# A nanobody against a bacterial PIN domain protein

A phenylalanine on one helix is the landmark of this site on a bacterial PIN domain-containing protein. Acidic residues flank it, and a patch of tryptophan, tyrosine and isoleucine lies nearby. All structures and changes in binding described here came from computation, not experiment.

Target: MIAADTSAWVDYSKGVESSCSKHLEAAIFDGSLTMPAPVLFEILSAPGLTKEAEKSILELPRLEITTGFWDRAGRLRRAILKIGLKARSMDCLIAQNCIDHGIGLIASDRDFRHYLKFGLKIV

Starting nanobody: DVQLVESGGGVVQPGGSLRLSCVASGYTASISSMGWYRQAPGKEREKVAHINRSGDTSYADSAKGRFTISRDESKNTVYLQMNSLRPEDTAAYYCRALDRLLLRMYWGQGTLVTVSS

Here is the predicted structure of the unmutated complex.
């Protein structure tokens, strides 16, 4: 099972063939894709999301929020900020959700590399 | 909706070859990925091969080096060339397609491949 960052979904939906959007497409085809809760939030926020695409997205397996997730995510963000690195709140939530499940993340944003030492797998 | 129709299945001896075809019809403009799955008796359906619109391919380990997926965009058709067939390749072979805009997967009805003497 594998997850994808919101930017991969944006590229995919626009038909942009990036390394990440191709990887996402292969994961959908293979049936190996899972949905992080923060990514689902961002996708469902899109004004142009069609009824059909929404139905399909809602049927994807999800990375459930586990006990203590919010505490861990907050501490994760603090640890990164303390060493002077950029750590957006949404990225921290996505990273912690994947870390908690041991799931690799399809992502092109280099800021996700800050989370590797905390157990994030970038694929 | 999209319909997928497979053909080319049959009975062949071990070491033989078959070429499967799958034609997509209907609302095919946003079909991005196509490929093949198979299901042997008493087993779960498994991926065999995938091809995207750019022509990038991937294969299951059991298919690498023996099977080749290809795609003809002008005919909305995907092919599976199966060489060096073995008795364990005996299965129903299903075409699969992904609609990029709807995020919907389609299945064909299947074509039977039997490898036996």

Numbering runs sequentially along each chain, not by an antibody scheme. Initially, the binder's Ser33, Tyr37, His50, Arg96 and Met105 surrounded that phenylalanine, target Phe29, while CDR3 reached toward target Trp9 and Tyr12. Each mutant was built on, and compared with, the best design so far.

## Ala97→Leu and Arg100→Gln

Ala97→Leu with Arg100→Gln was evaluated, and the predicted verdict was a large loss. In CDR3, Arg100 had hydrogen-bonded to the backbone of target Tyr12 and Ser13 and lain against Tyr12 and Gly15. The shorter glutamine kept only the Tyr12 contacts. Leu97 lost alanine's faint touch on target Phe29, so either mutation could have contributed.

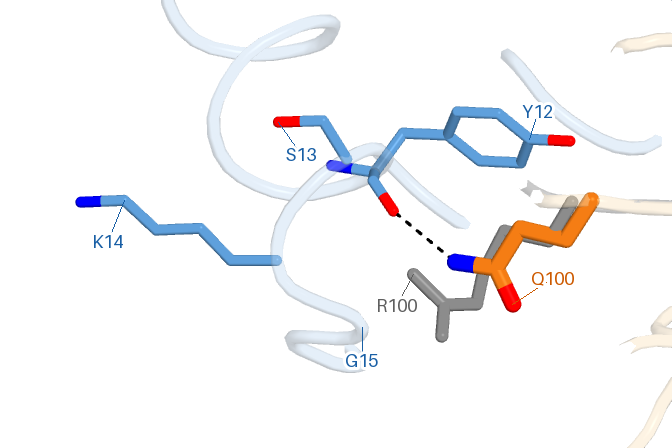
Arg100→Gln beside target Tyr12, Ser13 and Gly15, with the old side chain gray, the new one orange and target residues blue. In every panel, a dashed line is a polar contact in that particular model; the discussion ignores those that don't recur across predictions.

## Ser32→Gly and Met105→Phe

Checked in silico, Ser32→Gly with Met105→Phe looked like an upgrade. Gly32 in CDR1 gave up a hydrogen bond to target Glu25. In CDR3, Phe105 kept methionine's contact with target Phe29 and added Ile28, suggesting that a flat ring suited this hydrophobic surface. Binder His50 and Arg96 also gained hydrogen bonds. Both mutations were carried forward, their separate effects unknown.

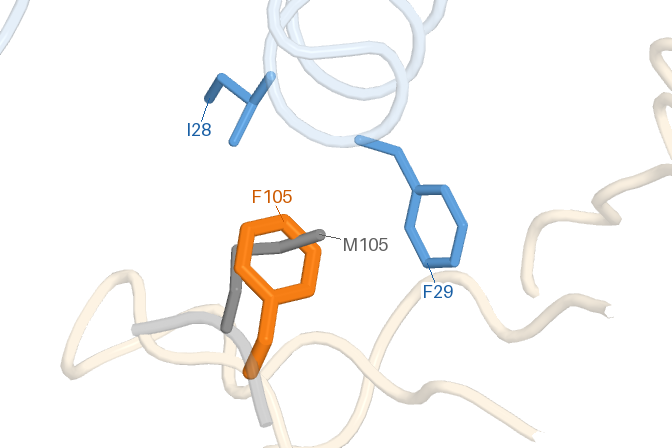
Met105→Phe beside target Ile28 and Phe29.

## Gly32→Leu and Asn52→Asp

In the model, Gly32→Leu with Asn52→Asp left the binder far worse at binding. Both original residues had only grazed target Glu25, with Asn52 in CDR2 also near target Lys22. No reliable bound structure emerged, so crowding by leucine or repulsion between aspartate and Glu25 remained conjecture.

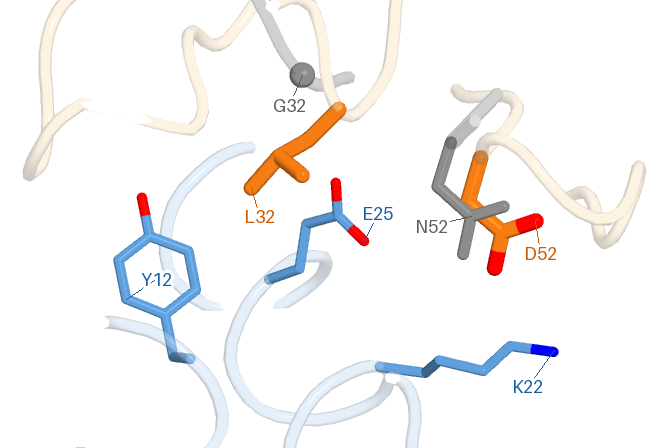
Asn52→Asp and Gly32→Leu near target Tyr12, Lys22 and Glu25.

## Gly32→Lys and Phe105→Glu

With Gly32→Lys and Phe105→Glu, predicted binding deteriorated sharply. The mutant could not be placed on the target with confidence. Lysine might have paired with target Glu25, but glutamate put a charge where a ring had covered target Ile28 and Phe29, a plausible cost.

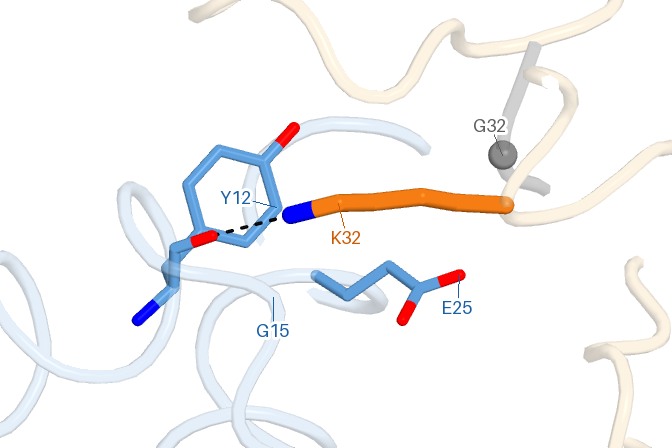
Gly32→Lys near target Tyr12, Gly15 and Glu25.

## Met34→Ile and Phe105→Tyr

The Met34→Ile, Phe105→Tyr mutant was predicted to bind less strongly. Position 34 in CDR1 still only brushed target Phe29. Tyr105 traded packing against target Ile28 for a hydrogen bond to its backbone, while binder Tyr37 and His50 lost hydrogen bonds. The added hydroxyl may have disturbed the ring's fit.

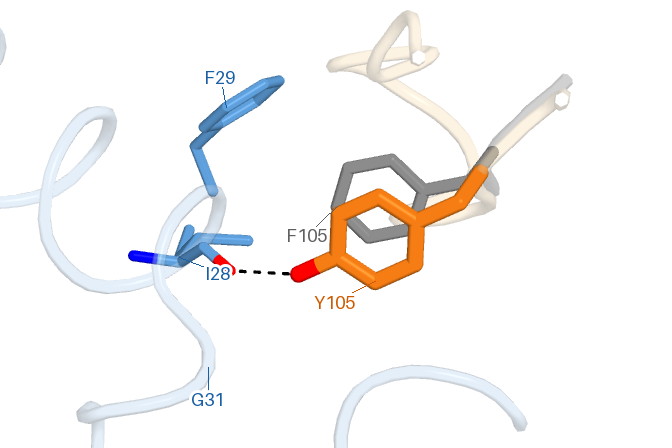
Phe105→Tyr beside target Ile28 and Phe29.

## Gly35→Ser and Leu98→Tyr

Gly35→Ser with Leu98→Tyr drew a computed verdict of heavy loss. Leu98 in CDR3 had nestled against target Glu25, Ile28 and Phe29, and Gly35 had just touched Phe29. Both replacements were larger and may have crowded that ring, although the binding mode was too uncertain to tell.

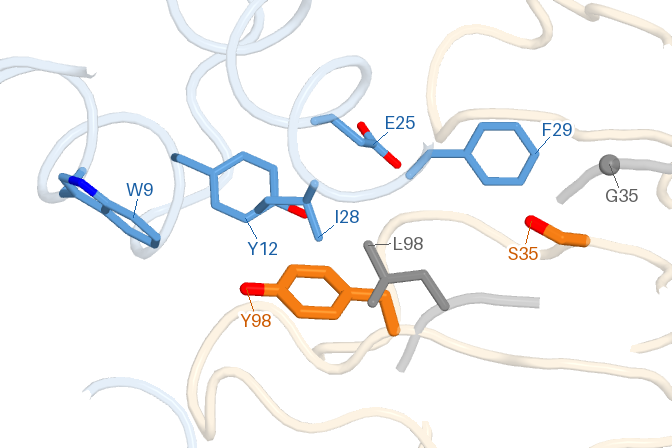
Leu98→Tyr and Gly35→Ser near target Glu25, Ile28 and Phe29.

## Leu98→Asn and Arg100→Trp

In silico, Leu98→Asn with Arg100→Trp looked like a severe downgrade. No dependable complex was obtained. Asparagine put a polar amide at a largely hydrophobic contact, and tryptophan could not replace the salt bridge that Arg100 made with target Glu25 in the best design so far. Either could have mattered.

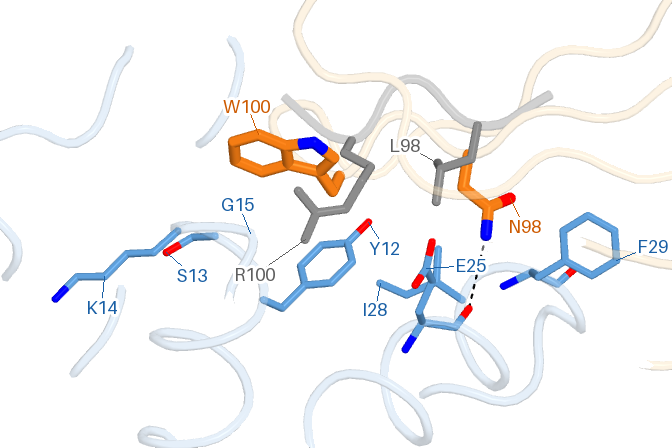
Arg100→Trp and Leu98→Asn near target Tyr12, Glu25, Ile28 and Phe29.

## Asp56→Glu and Arg104→Lys

In the model, Asp56→Glu with Arg104→Lys left binding about the same. Glu56 in CDR2 preserved the salt bridge to target Lys22 and added packing against it, while Lys104 in CDR3 lost arginine's salt bridge to target Glu52. The effects may have been small or offsetting. Neither mutation was kept.

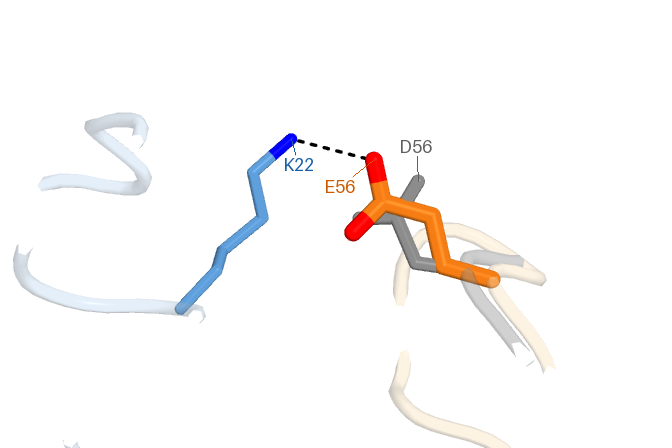
Asp56→Glu beside target Lys22.

## Gly32→Ala and Asn52→Tyr

For Gly32→Ala with Asn52→Tyr, computed binding fell steeply. Two marginal contacts near target Glu25 gave way to a complex that could not be modelled reliably. Tyrosine may have been too bulky, or the binder loop may have benefited from glycine's backbone freedom.

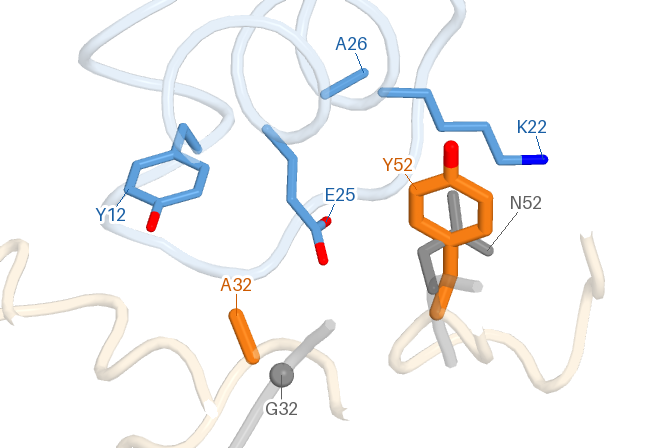
Asn52→Tyr and Gly32→Ala near target Lys22, Glu25 and Ala26.

## Met34→Val and Leu102→Asp

The Met34→Val, Leu102→Asp mutant was expected to bind more strongly. Val34 still skimmed target Phe29. Asp102 in CDR3, like leucine, rested against target Glu52 and hydrogen-bonded through its backbone to target Ser56. The contacts did not explain the gain, especially as binder Tyr37 and His50 lost hydrogen bonds. Both mutations were retained.

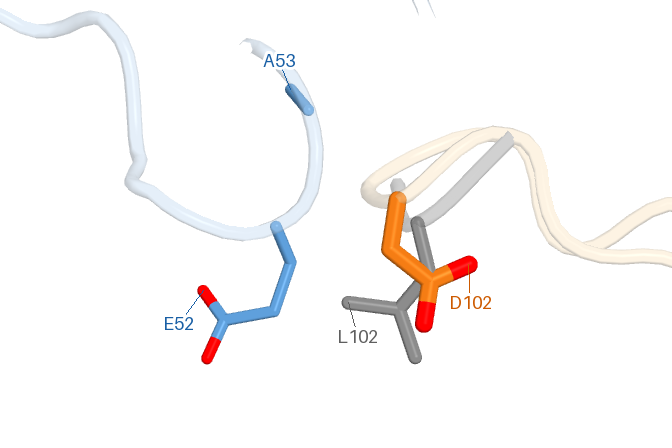
Leu102→Asp beside target Glu52 and Ala53.

## Gly32→His and Asp102→Val

For Gly32→His with Asp102→Val, the predicted verdict was a large loss. Val102 kept aspartate's contacts, and His32 merely grazed target Gly15, Glu17 and Glu25. However, binder Leu98 and Arg100 lost their packing and salt bridge, respectively, with Glu25. Every mutant replacing Gly32 had fared badly, hinting at limited room, though each carried a second mutation.

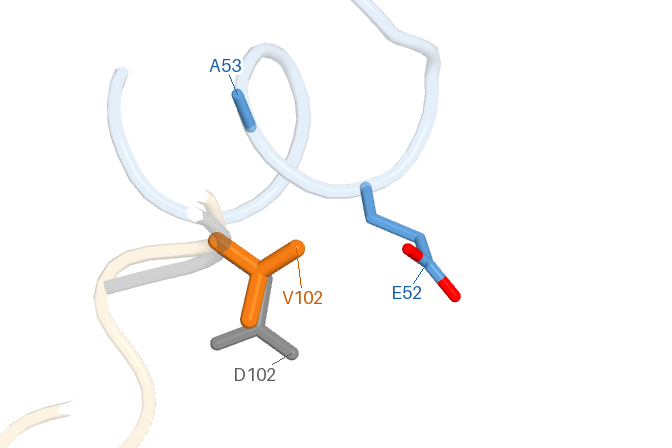
Asp102→Val beside target Glu52 and Ala53.

## Val34→Lys and Leu98→Met

Checked computationally, Val34→Lys with Leu98→Met looked like a downgrade. Met98 touched the same target residues as leucine, and Lys34 stayed marginal. Binder Arg100 lost its salt bridge to target Glu25 and binder Leu103 its contact with target Ile57, but other contacts formed, leaving the cause unclear. Position 34 usually faces a nanobody's core, where lysine would fit poorly.

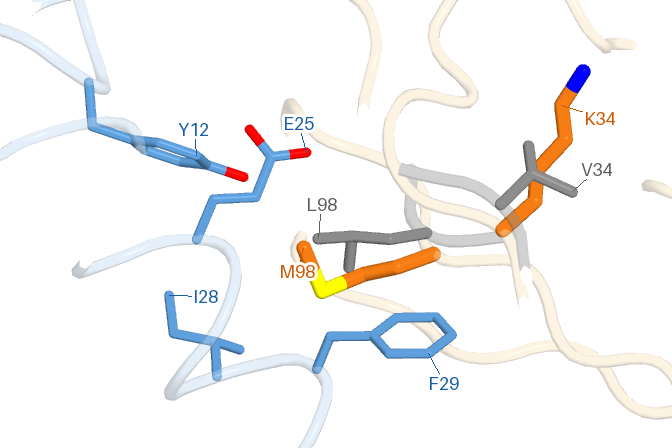
Leu98→Met and Val34→Lys near target Glu25, Ile28 and Phe29.

## His50→Phe and Ser54→Thr

In the model, His50→Phe with Ser54→Thr made the binder much weaker. In CDR2, Phe50 added target Ala26 to its Phe29 contact, and Thr54 switched its hydrogen bond from target Glu17 to Lys22. Meanwhile, binder Ser33 lost its backbone bond to target Glu25, and binder Tyr37 stopped packing against Phe29. The extra bulk may have displaced these neighbors.

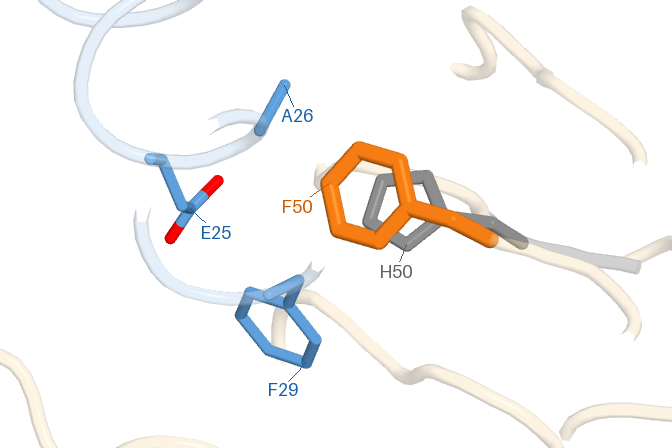
His50→Phe beside target Glu25, Ala26 and Phe29.

## Asp56→Val and Leu103→His

With Asp56→Val and Leu103→His, predicted binding deteriorated greatly. No trustworthy bound structure was found. Valine removed the charge that had paired with target Lys22, and histidine put a polar ring where Leu103 in CDR3 had fitted against target Trp9, Tyr12, Ser56 and Ile57. Both were plausible costs.

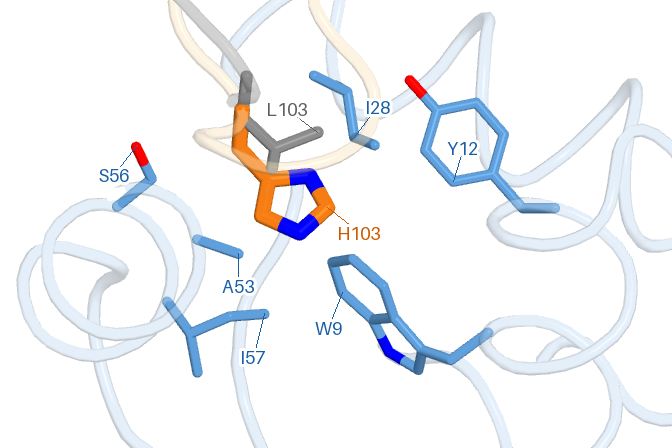
Leu103→His near target Trp9, Tyr12, Ser56 and Ile57.

## Ser33→Ile and Asp102→Asn

The Ser33→Ile, Asp102→Asn mutant was predicted to bind more strongly. Ile33 in CDR1 lost serine's side-chain hydrogen bond to target Glu25 but kept the backbone bond, and presumably offered target Phe29 more hydrophobic surface. Asn102 stayed against target Glu52 without a like charge, as the backbone bond to target Ser56 passed to binder Leu103. Binder Arg100 lost its Glu25 salt bridge and moved its hydrogen bond from the backbone of target Tyr12 to Ser13. Both mutations were carried forward.

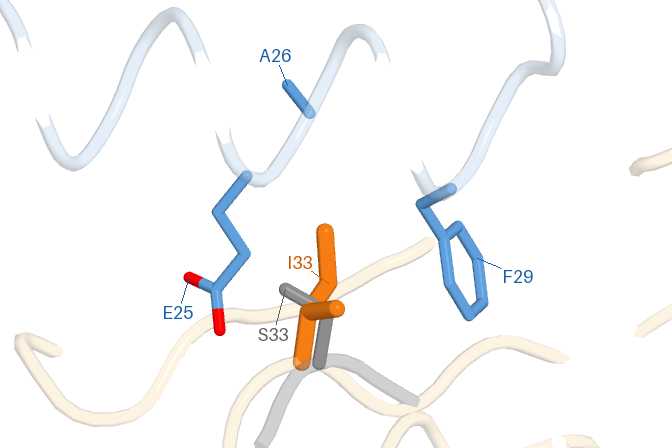
Ser33→Ile beside target Glu25, Ala26 and Phe29.

## Ser54→Arg and Arg100→Tyr

Ser54→Arg with Arg100→Tyr received a computed verdict of large loss. Arg54 replaced a hydrogen bond to target Glu17 with a salt bridge, but brought positive charge close to target Lys22. Tyr100 still lay against target Tyr12 and Gly15, yet lost the bond to Ser13's backbone. Either drawback may have outweighed the new ion pair.

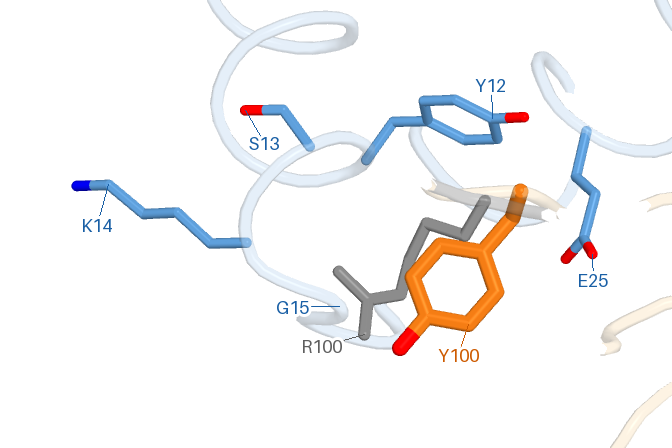
Arg100→Tyr beside target Tyr12, Ser13 and Gly15.

## Asn52→His and Leu103→Asn

In silico, Asn52→His with Leu103→Asn looked like a step down. His52 turned faint contacts into packing against target Lys22 and a hydrogen bond to target Glu25. Asn103 hydrogen-bonded to target Tyr12 and Ser56 but lost Trp9 and Ile57. The polar bonds apparently did not repay the lost hydrophobic contact.

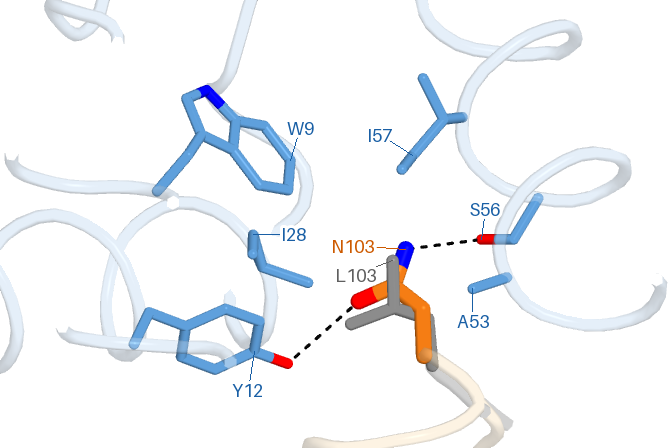
Leu103→Asn near target Trp9, Tyr12, Ser56 and Ile57.

## Asn52→Asp and Leu103→Tyr

In the model, Asn52→Asp with Leu103→Tyr left the binder worse at binding. Asp52 gained a salt bridge to target Lys22. Tyr103 kept leucine's packing partners and added target Ala53, but lost the backbone bond to target Ser56. Binder Arg100 also let go of target Ser13 and Gly15, suggesting that the larger ring shifted CDR3.

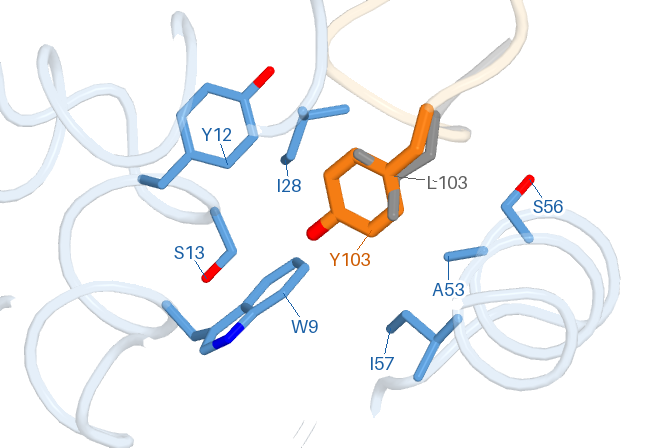
Leu103→Tyr near target Trp9, Tyr12, Ala53, Ser56 and Ile57.

## Asp99→Ile and Arg100→His

With Asp99→Ile and Arg100→His, predicted binding declined. Ile99 only brushed target Tyr12, where aspartate had made no stable contact. His100 bonded to Tyr12 but no longer reached target Ser13 or Gly15, perhaps for lack of length. Binder Leu103 also lost target Ile57 and its backbone bond to target Ser56.

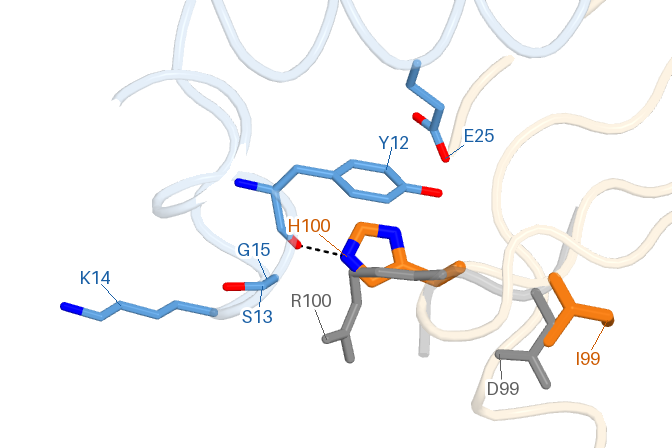
Arg100→His and Asp99→Ile near target Tyr12, Ser13 and Gly15.

## The final design

The best design overall carried Ser32→Gly, Ser33→Ile, Met34→Val, Leu102→Asn and Met105→Phe. It was predicted to bind far better than the starting nanobody, with a confidently modelled interface.

Final nanobody: DVQLVESGGGVVQPGGSLRLSCVASGYTASIGIVGWYRQAPGKEREKVAHINRSGDTSYADSAKGRFTISRDESKNTVYLQMNSLRPEDTAAYYCRALDRLNLRFYWGQGTLVTVSS

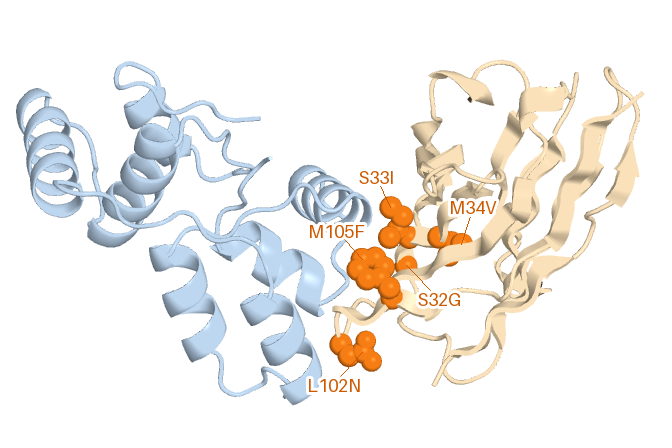
The final complex, with the target pale blue, the binder pale orange and side chains that differ from the start as orange spheres.

## What this target wants

Because mutations came in pairs, preferences at single positions remained inferences. The predictions favored hydrophobic cover for target Phe29 and Ile28, supplied by binder Ile33, Leu98 and Phe105, with Tyr37, His50 and Arg96 completing the surround of Phe29. They also favored a medium-sized aliphatic residue, Leu103, against target Trp9, Tyr12 and Ile57.

At the polar rim, the favored design used the long Arg100 to reach the backbone of target Ser13, a small Ser54 for target Glu17, an acid at position 56 for target Lys22, and Lys47 for target Asp30. Binder position 102, beside target Glu52, accepted polar residues and ended as neutral asparagine.

The predictions argued against enlarging Gly32, replacing Arg100, placing positive charge near target Lys22, and putting polar or bulkier side chains at binder positions 98, 103 and 105. Extra hydrogen bonds and salt bridges did not rescue mutants that disturbed this fit.